The target is a bacterial four helix bundle protein.

Target sequence: MNLMANYKNLIAWQKAHKLALLIYKLTESFPRHEQFALTTQLRRAVLSIPTNIVEGYNRKSKKEFVHFIDIALGSVAEVEYLLEFSVDLGYINEADIKESKMLIVEVGKLLWSIQKSQLQP

Starting nanobody (VHH), numbered sequentially rather than by an antibody scheme: QVQLVESGGGLVQAGDSLRLSCAASGRTYSAIEMGWFRQAPGKERERVASILSIGDITDYADSVKGRFTISRDNAKRTLYLQMNTLKPEDTAVYYCAARFAGEGPYWGQGTQVTVSS

Predicted starting complex, target first:
């Protein structure tokens, strides 16, 4: 049995992984002076999304699972902001981030759907 | 500290519209999710509408779809609920809620909405 392959069947993970690859590609064109600033921050935030999905997937308790999904959602929001900020700075344009923005919303919807089935008022 | 204060409730007739506001202070600007819940006398608190900061994605309880609209204004730090075509069964105390990644929810004190037939 290959336990690592099980999380790869999760659509939320697949979309988050794709987003991470896109963000790494996009940030290759960022100015060199951002190497240890915005570039690092954006790459850290986007990698946190699939990482926390995997962490939550491997937990036994519902509370821990929801906790990691919450962290992943927070990282999606951070990526959304940092991409918009990168456009405002002129490092990339709206056309360059179209696919990334679609994935951000899609991952957000998927993670939120998972979390809502776990949470009650 | 997170503080949420609801306003805009009142007594209205069936078919009327009403707009609720939730003034937010403290950390609510960075909330991952905000929403409206309601509690009628003798019933459990139920979700009415939610909005996710990511893409302003919204979700509604079936009983209010097409009649209620949730929205937010980050500049004013305010969450809104536009309630159209009100029915007597919408009568309840309405609560604003906010949560952060890994933290929450935080609740306001509520505002009464009463819909007479």
């Amino acid at each position: 049995m290959n336990l690592m392959a099980n999380y790869k069947n999760l659509i939320a993970w697949q979309k988050a992984h794709k987003l991470a690859l896109l963000i790494y590609k996009l940030t290759e064109s960022f100015p060199r002076h951002e190497q240890f600033a915005l570039t690092t921050q954006l790459r850290r935030a986007v990698l946190s999304i699939p990482t926390n999905i995997v962490e939550g997937y491997n937990r036994k308790s519902k509370k821990e699972f929801v906790h990691f999904i919450d962290i992943a959602l927070g990282s999606v929001a951070e990526v959304e902001y940092l991409l918009e900020f990168s456009v405002d700075l002129g490092y990339i344009n709206e056309a360059d981030i179209k696919e990334s923005k679609m994935l951000i919303v899609e991952v957000g919807k998927l993670l939120w759907s998972i979390q809502k089935s776990q949470l009650q008022p | 500290q997170v503080q949420l204060v609801e306003s805009g409730g009142g007594l209205v007739q069936a078919g009327d519209s009403l707009r609720l506001s939730c003034a937010a202070s403290g950390r609510t600007y960075s909330a991952i999710e905000m929403g409206w819940f309601r509690q009628a006398p003798g019933k459990e608190r139920e979700r009415v509408a939610s909005i996710l900061s990511i893409g302003d994605i919204t979700d509604y309880a079936d009983s209010v779809k097409g009649r209620f609209t949730i929205s937010r204004d980050n500049a004013k730090r305010t969450l809104y609920l536009q309630m159209n075509t009100l029915k007597p069964e919408d009568t309840a105390v309405y609560y604003c809620a906010a949560r952060f990644a890994g933290e929450g929810p935080y609740w306001g004190q509520g505002t009464q909405v009463t819909v007479s037939s």

All structures and outcomes described here were computed, and binding was never measured.

## Design 1

S53Y+G55F+I57W, made on the starting nanobody, was predicted to bind far worse. In the binder's CDR2, the Gly55 backbone had hydrogen-bonded to target Glu80, Ser53 had grazed Ala77 and Glu80, and Ile57 had rested against Val105, Lys109 and Trp112. The variant could not be placed reliably, perhaps because the aromatic rings crowded a loop lying close to the helices. The starting sequence remained the template.

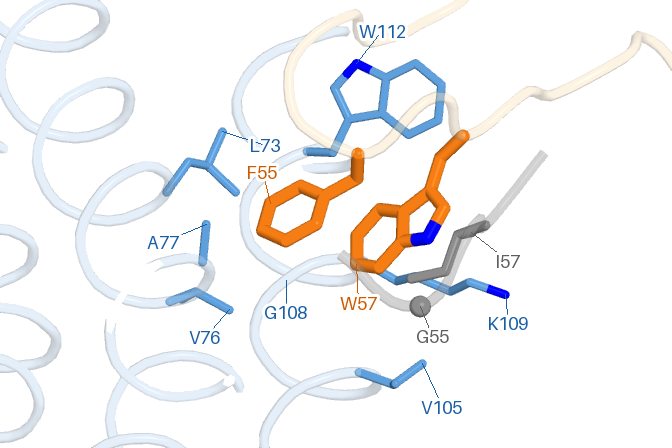
I57W and G55F near target Val105, Lys109 and Trp112, with old side chains in gray, new ones in orange and target residues in blue. In every panel, a dashed line is a polar contact in that particular model; the text counts only contacts that most of the models share.

## Design 2

With Y29F+I32L+G55A, the modelled interface improved. In CDR1, Leu32 lay against target Leu73 as isoleucine had, and position 29 still made no lasting contact. Binder Ala55 kept the backbone hydrogen bond to target Glu80. Elsewhere, framework Phe37 lost touch with target Pro121, and CDR2 Ile54 with target Gly108. These contacts do not explain the gain. This design became the template.

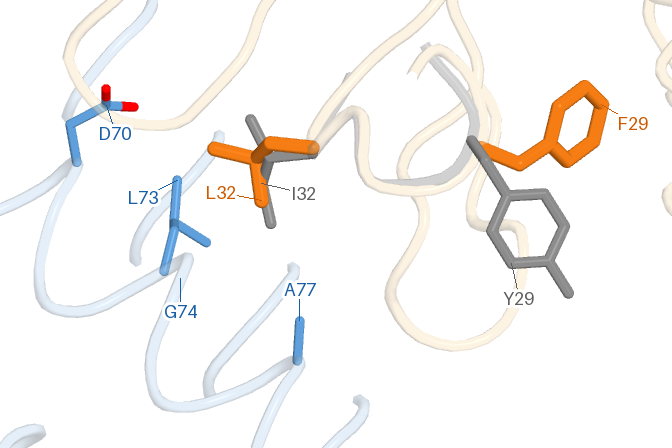
I32L and Y29F, shown with target Asp70, Leu73, Gly74 and Ala77.

## Design 3

Computed binding went down sharply with I54L+A101G+G102A. Binder Ile54 had covered a hydrophobic patch formed by target Leu73, Val76 and Ala77. In CDR3, Ala101 had brushed target Asp70, to which the Gly102 backbone was hydrogen-bonded. No dependable complex emerged. Leucine branches differently from isoleucine and may have fitted the patch poorly, although the CDR3 changes could also have been responsible. The template was kept.

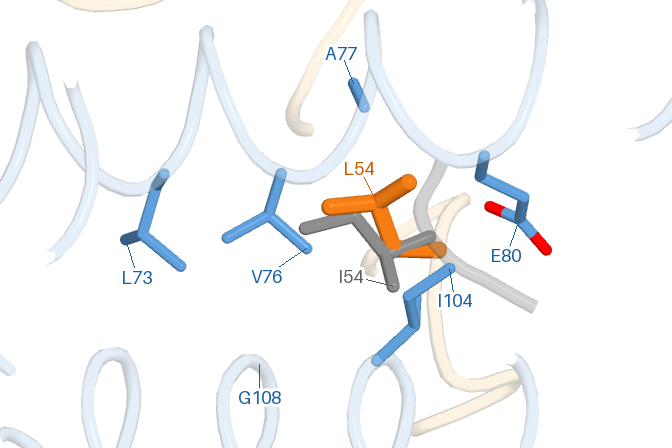
I54L among target Leu73, Val76, Ala77 and Ile104.

## Design 4

E33I+A55N was predicted to be severely damaging and was discarded. Glu33 in CDR1 had both touched and hydrogen-bonded to target Trp112, a bond that an isoleucine side chain cannot make. Asn55 added bulk where the binder's backbone approached target Glu80. Either change might have disturbed the fit, but the variant's placement was too uncertain to tell.

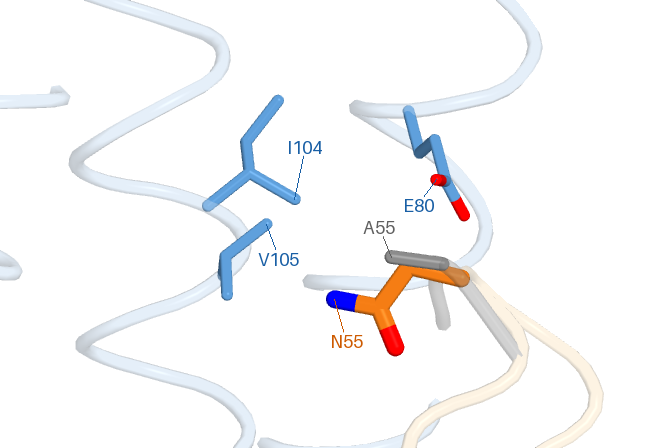
A55N laid onto the template's pose, beside target Glu80, Ile104 and Val105.

## Design 5

The S50R+I57V+D59N variant was expected to be a much weaker binder. All the original CDR2 residues had touched target Trp112, with Ile57 also reaching Lys109 and Asp59 forming a salt bridge to Lys116. No clear binding mode remained. Plausibly, arginine crowded the tryptophan, valine covered less of it, and asparagine lacked the charge to pair with lysine. The template was unchanged.

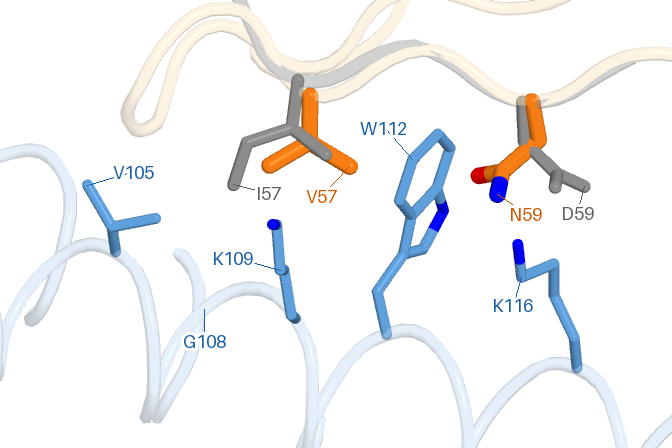
I57V and D59N overlaid on the template's pose, with target Lys109, Trp112 and Lys116.

## Design 6

L32Y+R99K+A101L made the modelled interface deteriorate greatly. Arg99 in CDR3 had joined a salt bridge to target Asp70 with a hydrogen bond to Gln115, a double role that suits its branched guanidinium group better than lysine's single amine. Binder Tyr32 and Leu101 also added bulk at positions facing target Leu73 and Asp70. With no trustworthy pose, these possible causes could not be separated, and the mutations were dropped.

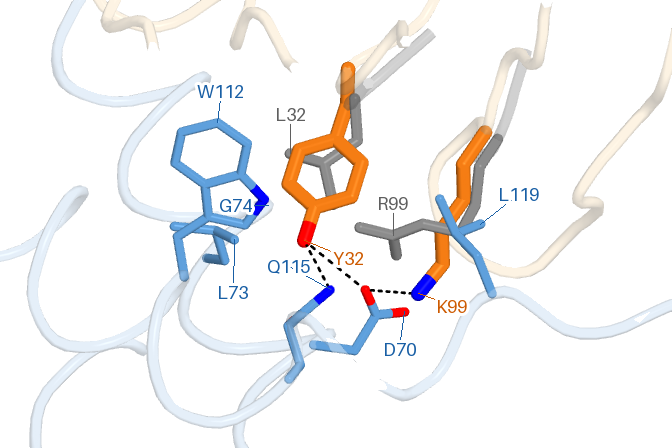
L32Y and R99K with target Asp70, Leu73 and Gln115.

## Design 7

Predicted binding was far worse for S50R+S53R+F100L, and the template stood. The binder's small serines had sat by target Trp112 (Ser50) and by Ala77 and Glu80 (Ser53), while Phe100 in CDR3 had only skimmed Asp70. An arginine near Glu80 might seem attractive, but the variant found no settled position. S50R had also appeared in design 5, hinting at limited room beside the tryptophan.

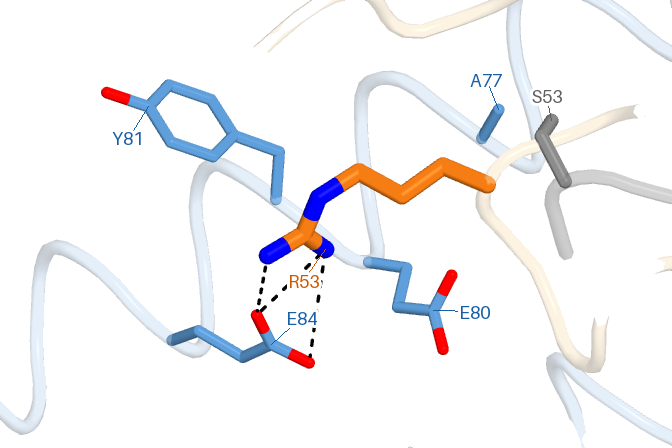
S53R near target Ala77, Glu80, Tyr81 and Glu84.

## Design 8

Computed binding went up with I57L+A101V. Binder Leu57 preserved the contacts with target Lys109 and Trp112. Where Ala101 had scarcely reached target Asp70, Val101 pressed against both Asp70 and Ile71. The modestly larger hydrophobic side chain probably buried more of this helix, though its effect was not isolated from that of Leu57. Both mutations entered the template.

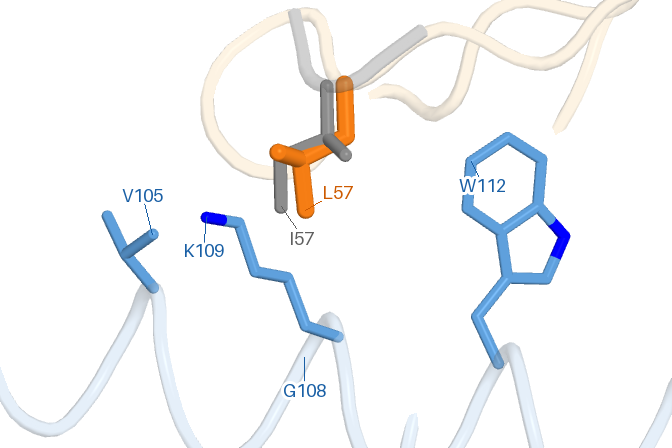
I57L beside target Val105, Gly108, Lys109 and Trp112.

## Design 9

S30N+A31I+G102L was predicted to be advantageous. CDR1 positions 30 and 31 had no persistent target contact before or after. Binder Leu102 retained the backbone hydrogen bond to target Asp70 and now nestled against His67, Asp70 and Ile71, while Val101 gave up its contact with Asp70. Adding a side chain without sacrificing the backbone bond is the likeliest source of the gain, although CDR1 may have contributed indirectly. This design became the template.

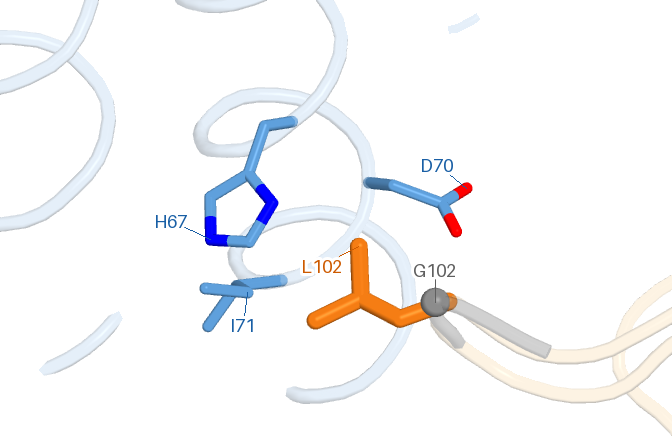
G102L with target His67, Asp70 and Ile71.

## Design 10

With S50T+L52V+F100L, the modelled interface deteriorated severely, and the template was retained. Ser50 and Leu52 of CDR2 had both lain against target Trp112. Threonine and valine branch close to the backbone, and valine is shorter than leucine, so the surface holding the ring may have been reshaped. No reliable pose was available to check this, and F100L, at the fringe of target Asp70, had also been part of design 7.

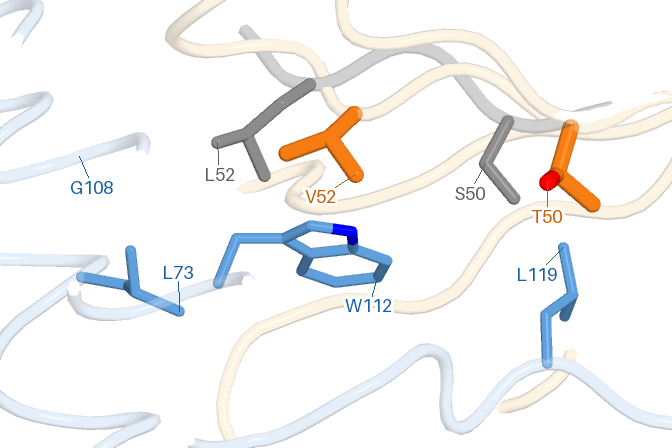
L52V and S50T near target Leu73, Gly108 and Trp112.

## Design 11

E33G+I51V+L52N was expected to give a far weaker binder. Binder Glu33 and Leu52 had leaned on target Trp112, which Ile51 met only marginally. Glycine removed one supporting side chain and asparagine made the other polar, probably leaving the indole ring poorly covered. The variant could not be positioned with confidence and was set aside.

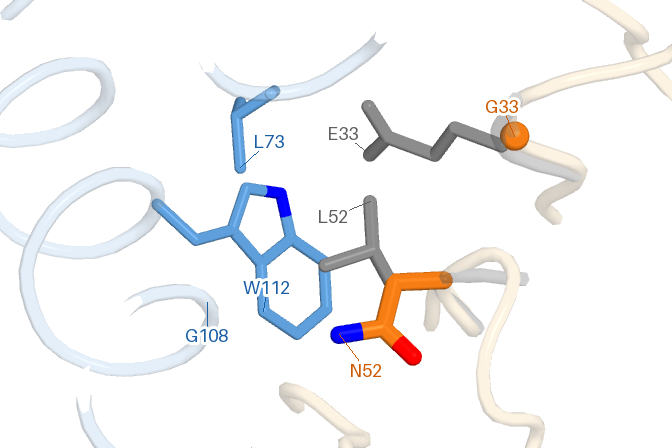
L52N and E33G superimposed on the template's pose, with target Leu73, Gly108 and Trp112.

## Design 12

For L32F+I51Y, computed binding fell steeply. Binder Leu32 had met target Leu73, and Ile51 had been peripheral to Trp112; the new contacts could not be established. As in design 6, a rigid ring at position 32 may have fitted less well than an aliphatic chain. Tyr51 could also have distorted the base of CDR2. Neither mutation was kept.

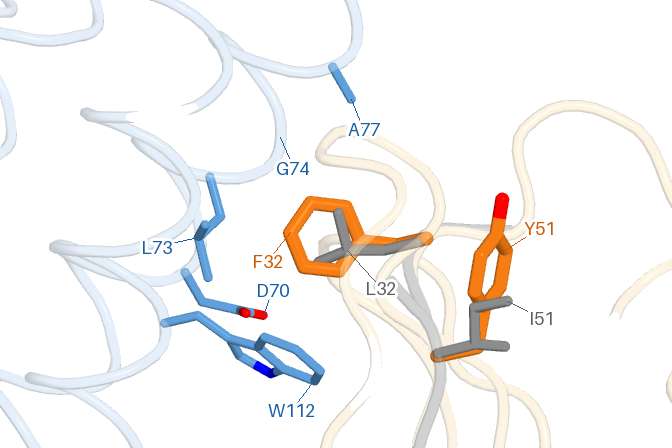
L32F and I51Y laid onto the template's pose, with target Asp70, Leu73 and Trp112.

## Design 13

L52Y+L57I was predicted to bind much worse and was not adopted. Both binder leucines had contacted target Trp112, and Leu57 also Lys109, but the variant had no well-defined pose. Isoleucine had occupied position 57 in earlier templates, so suspicion falls mainly on Tyr52, which may have been too large for the space beside the tryptophan.

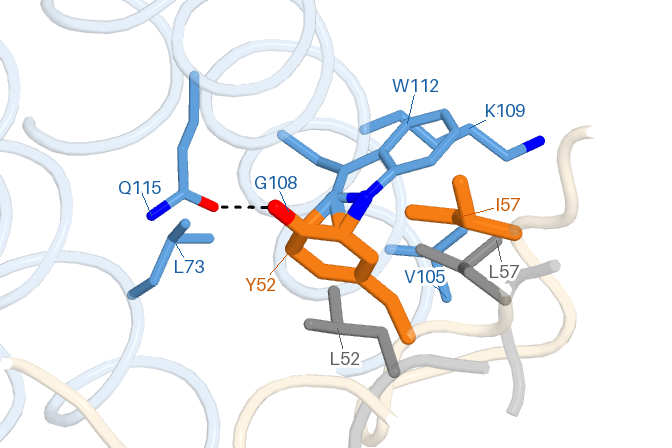
L57I and L52Y around target Gly108, Lys109 and Trp112.

## Design 14

The pair L52E+S53G was predicted to be highly damaging, leaving the template as it was. No convincing complex was obtained. Glutamate put a charge where binder Leu52 had covered target Trp112, and burying an unpaired carboxylate is generally costly. Glycine may also have loosened CDR2 near target Ala77 and Glu80.

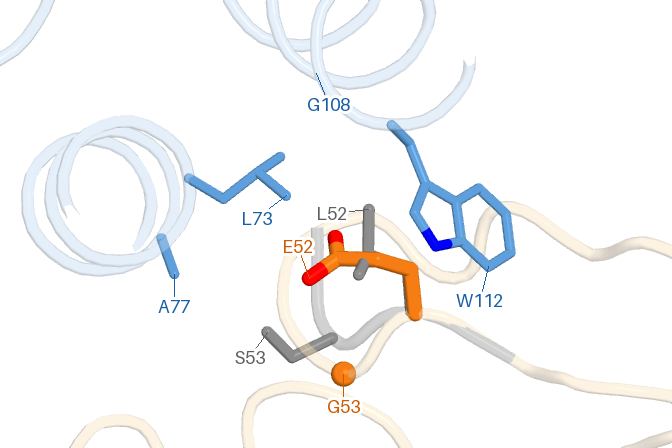
L52E and S53G overlaid on the template's pose, with target Leu73, Ala77 and Trp112.

## Design 15

After L52A+L57F+L102T, the modelled interface deteriorated markedly. The binder shifted: Ala52 and Phe57 still touched target Trp112, but position 57 lost Lys109. Thr102 only grazed target His67, forfeiting leucine's packing and the backbone bond to Asp70.

Binder Ser50 also left target Trp112, Ile54 left Gly108, and Ala55 lost its bond to Glu80. New contacts, from binder Leu32 to target Asp70 and from Glu33 to Ser117 (including a hydrogen bond), apparently did not compensate. The template was kept.

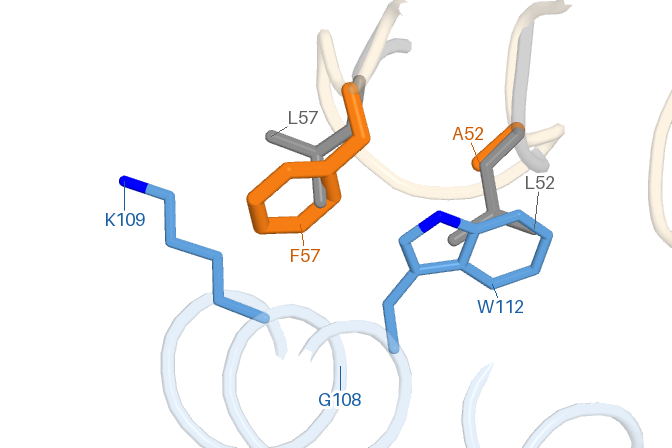
L57F and L52A with target Gly108, Lys109 and Trp112, the old binder laid onto the new pose.

## Design 16

L32I+L52Q+R99L was expected to be a much weaker binder, and its placement was unresolved. Leucine could supply neither binder Arg99's salt bridge to target Asp70 nor its hydrogen bond to Gln115, and Gln52 made a position facing Trp112 polar. These seem likelier causes than Ile32, which had contacted target Leu73 in the starting nanobody. The mutations were rejected.

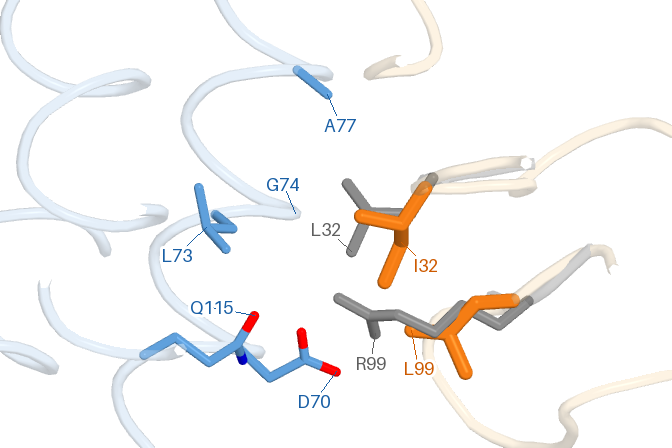
L32I and R99L superimposed on the template's pose, with target Asp70, Leu73 and Gln115.

## What the predictions favor

Design 9 was the best overall, carrying Y29F+S30N+A31I+I32L+G55A+I57L+A101V+G102L. Its interface was modelled with confidence, and it was predicted to bind far better than the starting nanobody.

Final sequence: QVQLVESGGGLVQAGDSLRLSCAASGRTFNILEMGWFRQAPGKERERVASILSIADLTDYADSVKGRFTISRDNAKRTLYLQMNTLKPEDTAVYYCAARFVLEGPYWGQGTQVTVSS

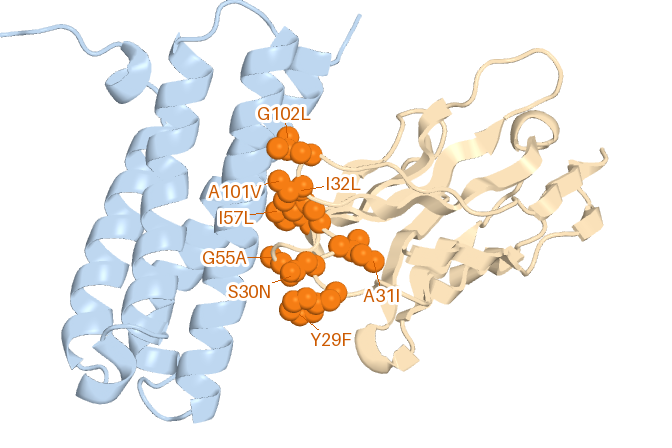
The whole final complex, with the target in pale blue, the binder in pale orange and side chains that differ from the start as orange spheres.

The predictions favor a binder that surrounds target Trp112 with Glu33, a small Ser50 and aliphatic Leu52 and Leu57, while Asp59 touches the ring and pairs with target Lys116. Binder Leu32 and Ile54 cover the hydrophobic surface around target Leu73, and a small residue at 55 offers its backbone to Glu80. In CDR3, they favor Arg99 linking target Asp70 and Gln115, with Val101 and Leu102 extending hydrophobic contact over target Ile71 and, for Leu102, His67.

They disfavor aromatic rings at binder positions 32, 52, 55 and 57, bulky residues at 50 and 53, shorter or polar replacements for Leu52, and the loss of Glu33, Asp59 or Arg99. Because mutations always came in groups, these preferences are inferences. Overall, the predictions favor keeping the polar anchors and adding moderate aliphatic bulk in CDR3.